The target is an AlpA family phage regulatory protein from an Aliiglaciecola species, or possibly a single domain of that protein. The site considered here spans a helical surface and the neighbouring strands and loops.

Target sequence: MNVHLNQHETKVNFMERQIKIIKLCDVMSLSNLSKTCIYRRVQNQLMPPPFSLGGRAVGYYEHEIKGVLSAMAAGYSDKEIKSLVVSLIEKRKQAADAFVSSIAA

The binder is a helical minibinder of 82 residues, with the starting sequence: HMSIEELVRRLRELIEEGRRALREGDPEVERLNDEVIDVIFRIIAKTAVEPVSKELAEEFKRLLEEATRLAERVEEARRRNQ

This is the structural model for those sequences.
Amino acid sequence: MNVHLNQHETKVNFMERQIKIIKLCDVMSLSNLSKTCIYRRVQNQLMPPPFSLGGRAVGYYEHEIKGVLSAMAAGYSDKEIKSLVVSLIEKRKQAADAFVSSIAA
Amino acid sequence: HMSIEELVRRLRELIEEGRRALREGDPEVERLNDEVIDVIFRIIAKTAVEPVSKELAEEFKRLLEEATRLAERVEEARRRNQ
């Protein structure tokens, strides 16, 4: 694991923290999946869920969508993809609620 | 602006309309199924930032199961029409 981290970290550094929020139509375009297929995947924890952009608008993190699509292309099982999606959701919560977490602790 | 409770009521109505449309062979079933999915995504996004009662959460969970079954039946009907 640690021997390979330098190559992995290098790839992450090149793709450095591009926080890009995309809409459902962009998810459909990136994946070539129908709206119904994306809905079923979100319901089965096989795709990251949308989050609020304020008001009625919803969005997705592009890096999360691309990460799941890459795992699918690499032949990850549904169980492995569900684990990835759960981890992504937890990371959202930790980053967004850091202040709240410090108060609660 | 619609509350989570209002969105859940809308979702229930849309699913029932979709079931009727499916039974009657009404082509509106495709649009209704699309709208069901759109409302579901709005509810999911709102529940991430607003509290929801246990009762409302359980109703939403039940409706998600119903919406999934509707989507399956719509896809089956579409395949029969080739």
């Amino acid at each position: 694991m640690n021997v390979h981290l330098n190559q992995h970290e290098t790839k992450v550094n090149f793709m450095e923290r591009q926080i890009k929020i995309i809409k459902l139509c962009d998810v459909m375009s990136l994946s070539n999946l129908s709206k119904t297929c994306i809905y079923r995947r979100v319901q089965n924890q096989l795709m990251p869920p949308p989050f609020s952009l304020g008001g009625r608008a919803v969005g997705y993190y592009e890096h999360e969508i691309k990460g799941v699509l890459s795992a699918m292309a690499a032949g990850y099982s549904d169980k492995e993809i569900k684990s990835l999606v759960v981890s992504l959701i937890e990371k959202r919560k930790q980053a967004a609620d850091a202040f709240v977490s410090s108060i609660a602790a | 602006h619609m509350s989570i409770e209002e969105l859940v009521r809308r979702l229930r109505e849309l699913i029932e309309e979709g079931r009727r449309a499916l039974r009657e062979g009404d082509p509106e079933v495709e649009r209704l199924n699309d709208e069901v999915i759109d409302v579901i995504f709005r509810i999911i996004a709102k529940t991430a930032v607003e509290p929801v009662s246990k009762e409302l959460a359980e109703e939403f969970k039940r409706l998600l199961e119903e919406a999934t079954r509707l989507a399956e039946r719509v896809e089956e009907a579409r395949r029969r029409n080739q």

On the target, the helical part of the site comprises L24, K35, T36, I38, Y39, R40, V42 and Q43. Strands contribute F51, S52 and V58, and loops contribute P49, P50, G55, R56 and Y60. All structures and effects on binding are computed with a model, and none is measured. Each round modifies the baseline, meaning the best design so far, and is compared with it.

Round 1 introduces L64Q in helix 3 of the binder, and predicted affinity increases greatly. The starting design cannot be placed reliably on the target, so there are no L64 contacts to compare. In the variant, Q64 forms a backbone hydrogen bond with target Y39. A directional polar contact of this kind may help to define how the helix docks. L64Q is carried forward.

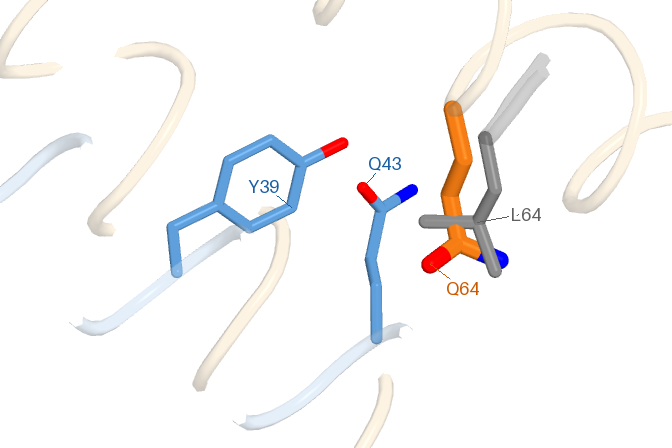
Binder substitution L64Q beside target Y39 and Q43, with the old side chain in gray, the new one in orange and target residues in blue. The close-ups each come from a single predicted structure, whose polar contacts are dashed; some don't hold up in repeat predictions, and the text doesn't count them.

In round 2, R42E in helix 2 is expected to enhance affinity. Binder R42 lies against target R56, bringing like charges together, whereas E42 keeps the packing and forms a salt bridge. Relief of repulsion probably contributes, although a charge reversal cannot separate that effect from the new attraction. R42E joins L64Q in the baseline.

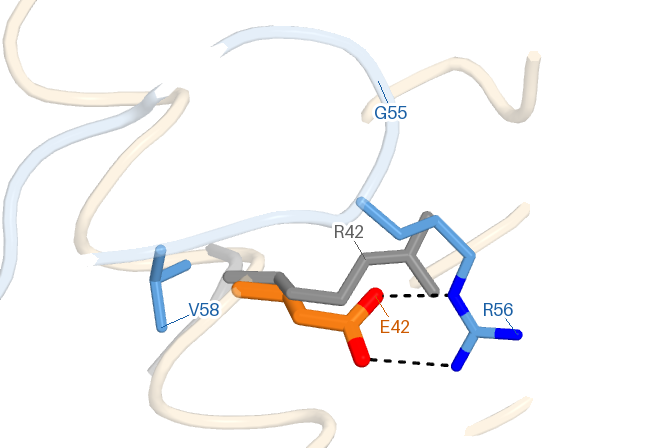
R42E with target G55, R56 and V58.

Round 3 tests Q64I in helix 3, and predicted affinity decreases. In the current baseline, Q64 has both its backbone hydrogen bond with target Y39 and a hydrogen bond to target Q43. Isoleucine meets the same residues through packing alone. Helix 2 gains some contacts and loses others, including the salt bridge from binder D38 to target K35. Nonpolar contact appears to be a poor exchange for hydrogen bonding here, and Q64 is retained.

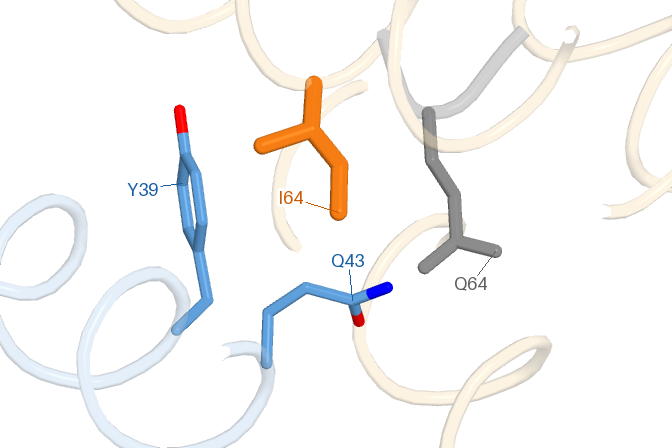
Q64I with target Y39 and Q43.

Round 4 combines D38T in helix 2 with E75S in helix 3, a pair expected to reduce affinity greatly. In the baseline, D38 forms a salt bridge with target K35, and E75 with target R40. The neutral T38 only grazes K35, and the short S75 makes no lasting contact. Lost charge pairing is a likely cause, but the share of each substitution is unknown. Neither is kept.

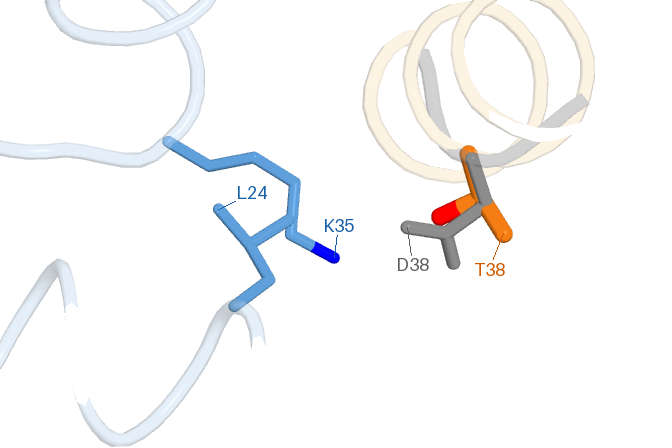
D38T with target L24 and K35.

With M2F in round 5, predicted affinity is essentially unchanged. M2, in the binder's N-terminal loop, has no persistent partner on the target, while F2 rests against target R56. Aromatic rings can pack well with arginine, but a contact made from a possibly mobile chain end may be worth little. The baseline keeps M2.

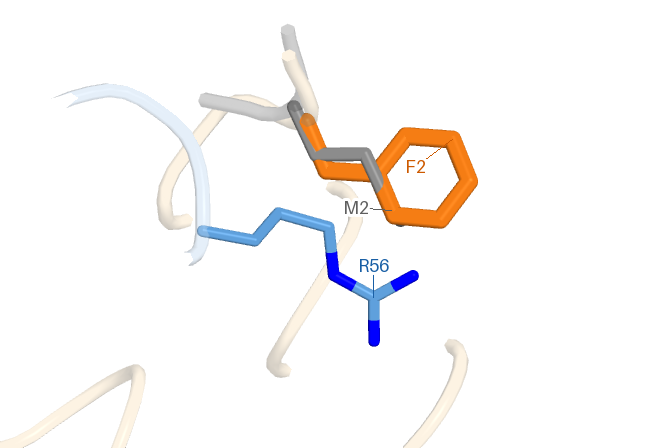
M2F beside target R56.

Round 6 places F41H and A45I together in helix 2, and predicted affinity decreases sharply. Binder F41 sits in a hydrophobic patch formed by target L24, I38, Y39, V42 and P50, and A45 lies against the target strand at F51 and S52. The variant has no dependable docked arrangement. A more polar ring at 41, crowding at 45, or both could be responsible, and both substitutions are discarded.

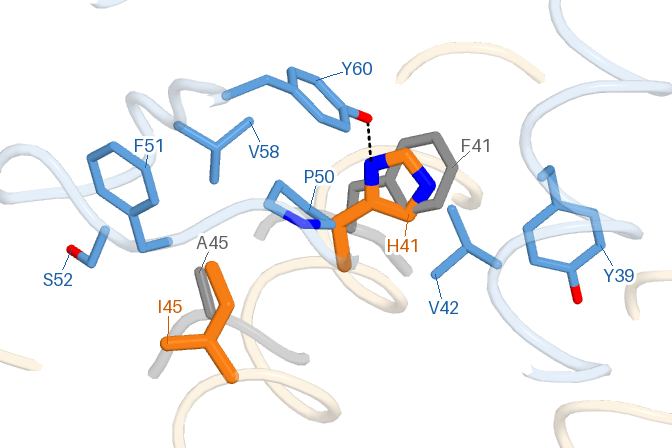
F41H and A45I with target Y39, V42, P50, F51, S52, V58 and Y60.

F41W, tested alone in round 7, is expected to reduce affinity by a wide margin. Tryptophan still contacts target Y39, V42 and P50, but loses the contacts that phenylalanine makes with L24 and I38. Elsewhere, binder A45 parts from target F51, and binder E75 trades its salt bridge with target R40 for packing against T36. The larger ring seems to fit the patch poorly and disturb both helices, so F41 stays.

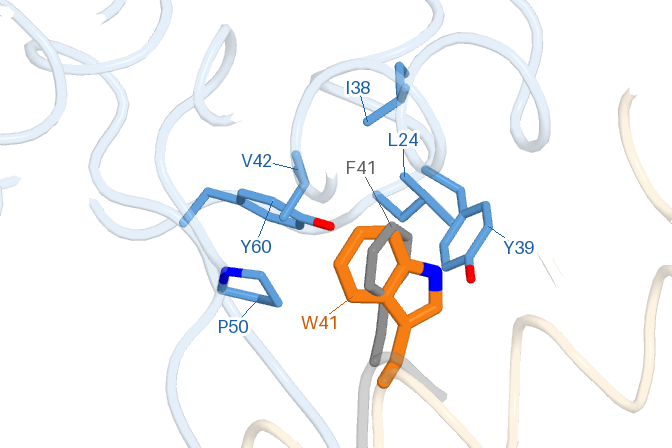
F41W among target L24, I38, Y39, V42, P50 and Y60.

In round 8, D38W in helix 2 and E72Q in helix 3 give a large decrease in predicted affinity. Baseline D38 pairs with target K35, whereas E72 only skims target R40. The variant's position on the target is uncertain. Replacing a small acidic residue with a bulky indole is the more plausible cause, although it is not isolated. The baseline stands.

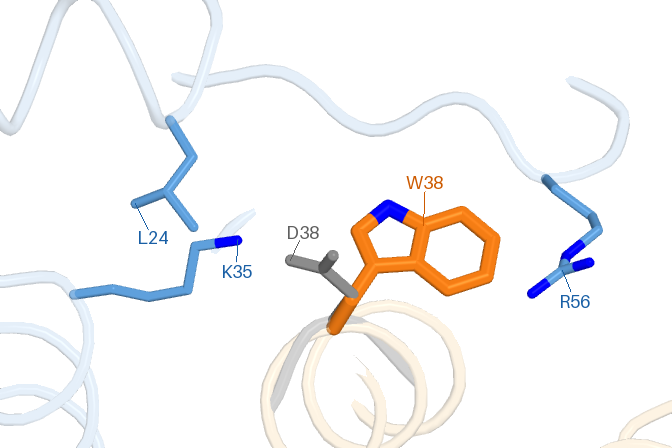
D38W with target L24, K35 and R56, the variant superimposed on the earlier design's pose.

Round 9 pairs D38S with A45V, both in helix 2, and predicted affinity decreases steeply. Serine lacks the charge that D38 presents to target K35, and valine adds branching where A45 meets target F51 and S52. No reliable complex emerges, so the new contacts cannot be read and either change may contribute. Neither is adopted.

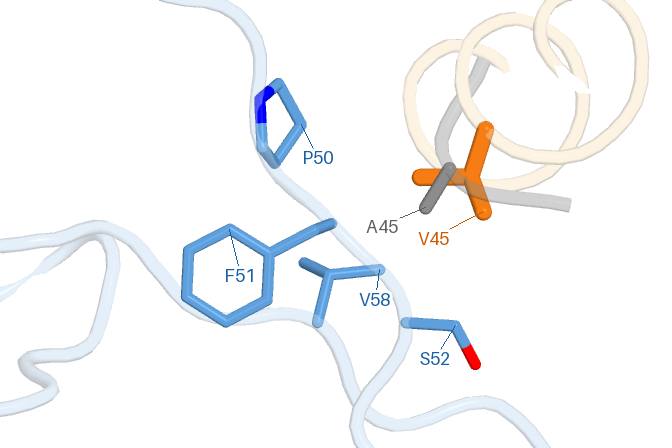
A45V with target P50, F51, S52 and V58.

The round 10 substitution, I37L in helix 2, is expected to reduce affinity. Both isomers contact target K35, T36 and Y39, so the immediate partners do not explain the result. Farther away, binder I44 and A45 gain packing, but F41 loses target V42 and Q64 loses its hydrogen bond to target Q43. The different branching may subtly alter how the binder sits. I37 is retained.

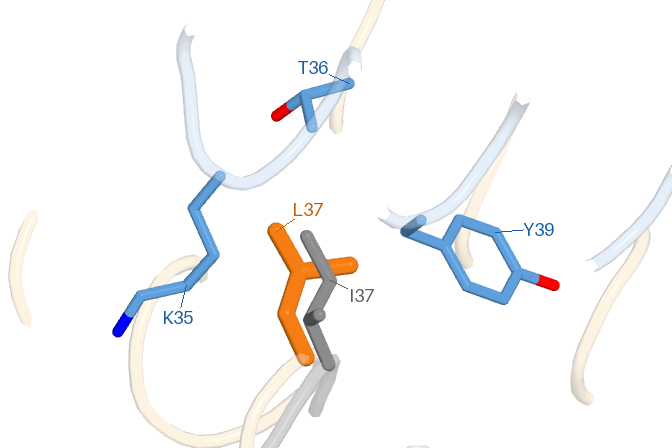
I37L with target K35, T36 and Y39.

Round 11 tests E72V in helix 3, and predicted affinity holds steady. Glutamate and valine each make only marginal contact with target R40, suggesting that the charge of E72 does little in this arrangement. The substitution is not carried forward.

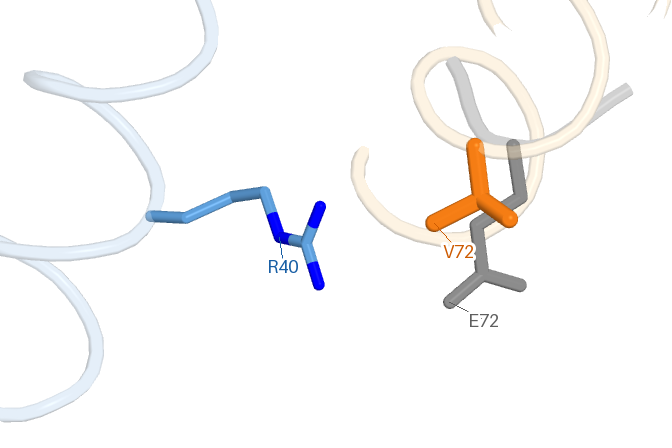
E72V beside target R40.

In round 12, I37T brings a large decrease in predicted affinity. Threonine stays against target K35 and Y39 but loses T36. On helix 3, binder Q64 loses its hydrogen bonds with target Y39 and Q43, and T68 its hydrogen bond to Y39. Since threonine shares isoleucine's β-branching, nonpolar bulk at this position also appears to matter, perhaps by supporting the alignment of the adjacent helix. The baseline keeps I37.

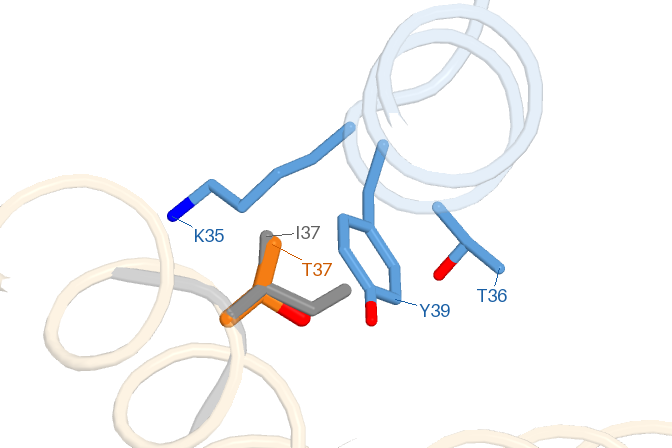
I37T with target K35, T36 and Y39.

E72R, in round 13, is expected to leave affinity about the same. Like the glutamate it replaces, R72 hardly engages target R40. A charge reversal is presumably tolerated because neither side chain interacts closely with that arginine. E72 remains in the baseline.

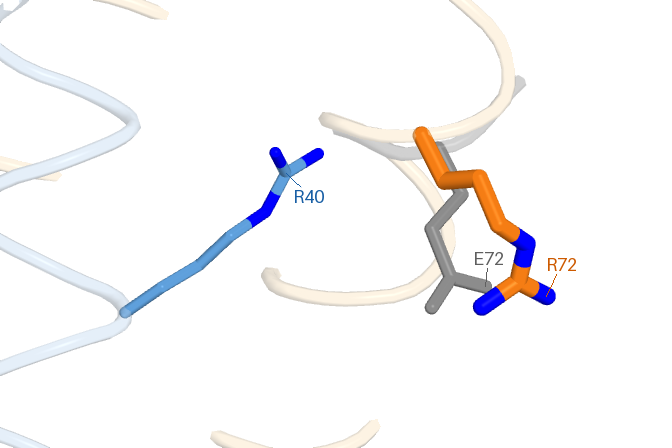
E72R beside target R40.

Round 14 introduces I37G, and predicted affinity decreases greatly. Without a side chain, position 37 gives up its contacts with target K35, T36 and Y39, and the binder moves on the target. Binder F41 loses target V42, while the hydrogen bonds from Q64 to target Q43 and from T68 to target Y39 disappear. Lost packing is the likely cause, possibly compounded by glycine's low helix propensity. The variant is set aside.

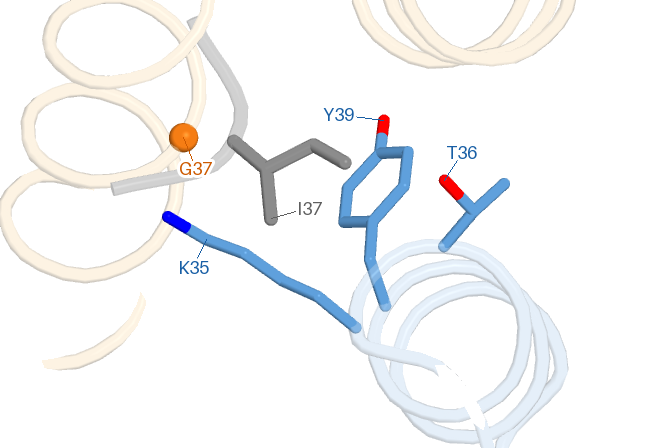
I37G with target K35, T36 and Y39.

In round 15, E42D in helix 2 is expected to reduce affinity. E42 lies along target R56 and forms a salt bridge with it, whereas D42 only brushes target G55, R56 and V58. Aspartate has the same charge but is shorter by a methylene group, which suggests that negative charge is insufficient without close contact. E42 is kept.

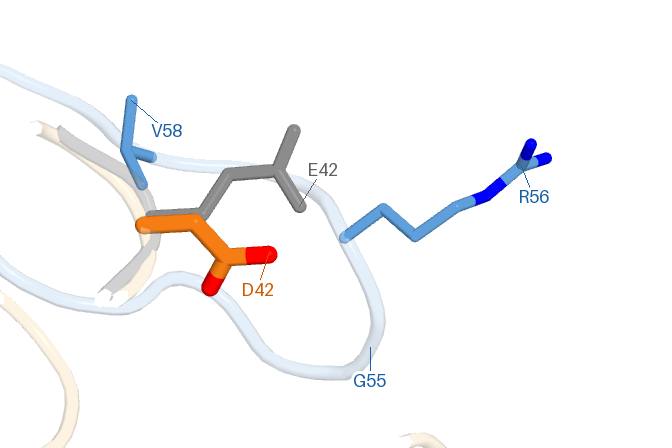
E42D with target G55, R56 and V58.

Round 16 tests E42T, with no appreciable change in predicted affinity. Threonine gives up the salt bridge, yet stays against target R56 and hydrogen bonds to its backbone. The ion pair therefore seems replaceable when other contact with R56 is maintained. The baseline continues with E42.

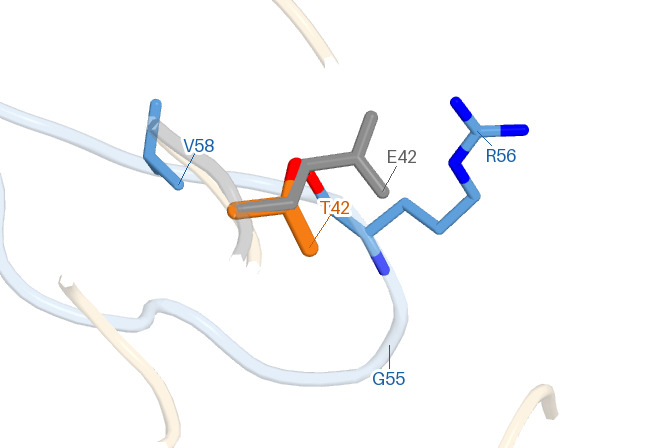
E42T with target G55, R56 and V58.

Round 17 combines A71I and E72D in helix 3, and predicted affinity increases. A71 has only glancing contact with target T36 and R40, while the larger I71 packs against target Y39. D72 forms a salt bridge with target R40, which E72 scarcely engages. Binder I37 meanwhile loses target T36. Added nonpolar contact with the tyrosine and a better placed carboxylate could each help, but neither is tested alone. Both substitutions enter the baseline.

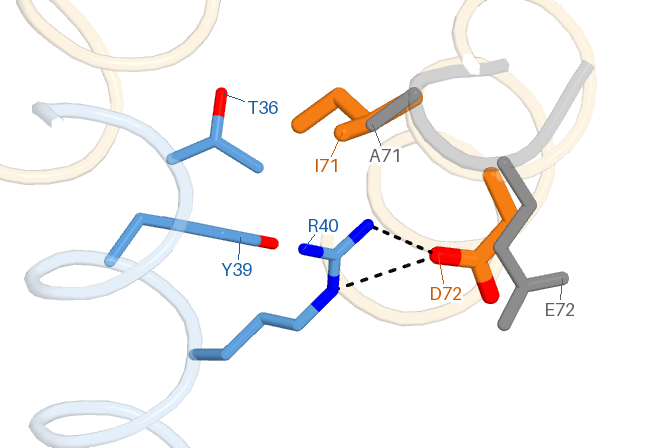
A71I and E72D with target T36, Y39 and R40.

In round 18, L7Y in helix 1 and A45V in helix 2 are together expected to reduce affinity greatly. Position 7 stays peripheral, with faint contact to target R56 before and G55 afterwards. V45 keeps alanine's contacts with target F51 and S52 and adds P50 and V58, while binder H1 loses target G55. The extra contacts may reflect crowding, although tyrosine could also disturb the binder's own fold. Neither substitution is kept.

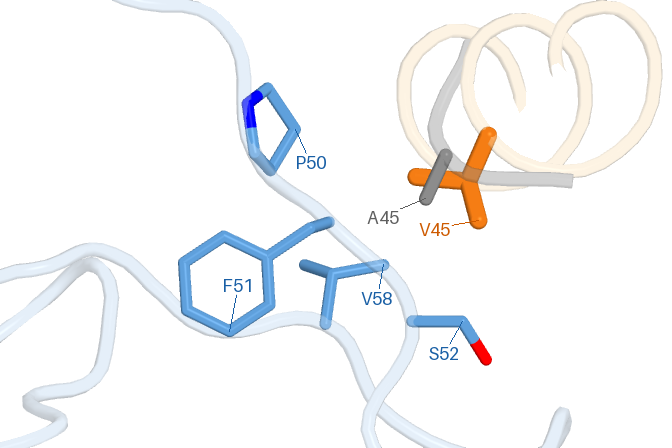
A45V with target P50, F51, S52 and V58.

Round 19 introduces E42Q, and predicted affinity stays level. Glutamine, similar in length to glutamate but neutral, preserves the packing against target R56 without the salt bridge. This supports the inference that the gain in round 2 comes mainly from removing a positive charge. The baseline retains E42.

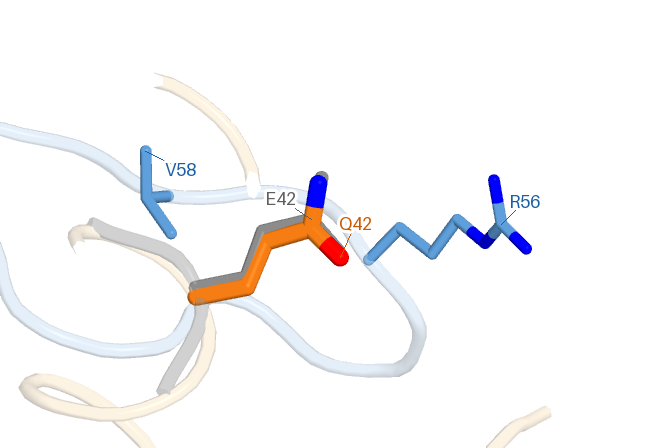
E42Q with target R56 and V58.

The best design overall is that of round 17, carrying R42E, L64Q, A71I and E72D. Its predicted affinity is far higher than that of the starting design, and its interface is modelled with confidence.

Final sequence: HMSIEELVRRLRELIEEGRRALREGDPEVERLNDEVIDVIFEIIAKTAVEPVSKELAEEFKRLQEEATRLIDRVEEARRRNQ

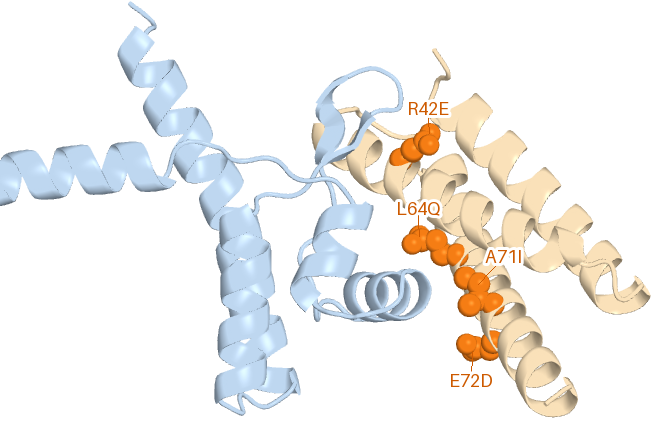
The final complex, with the target in pale blue, the binder in pale orange and the side chains that differ from the start as orange spheres.

The predictions favor a binder that surrounds target Y39 with well-fitted side chains from helices 2 and 3. Binder I37, I40, F41 and I71 supply nonpolar packing, and F41 also reaches target L24, V42 and P50. Shape appears to matter as well as hydrophobicity, since isoleucine is predicted to outperform leucine at 37 and phenylalanine to far outperform tryptophan at 41. Polar residues complete this region: binder T68 hydrogen bonds with target Y39, and glutamine at 64, bonding with Y39 and Q43, is preferred to leucine or isoleucine.

Around this centre, the favored design meets target K35 with D38 and target R40 with D72 and E75, and sets the small A45 against target F51 and S52. The evidence for binder positions 38, 45 and 75, like that for I71 and D72, comes only from paired substitutions. Position 72 otherwise tolerates glutamate, valine or arginine, and position 42 accepts glutamate, glutamine or threonine, all of which stay against target R56. The predictions argue against arginine or aspartate at 42, a small or polar residue at 37, a larger ring at 41 and an aliphatic residue at 64. More tentatively, they also disfavor added bulk at 45 and removal of the acidic groups at 38 and 75.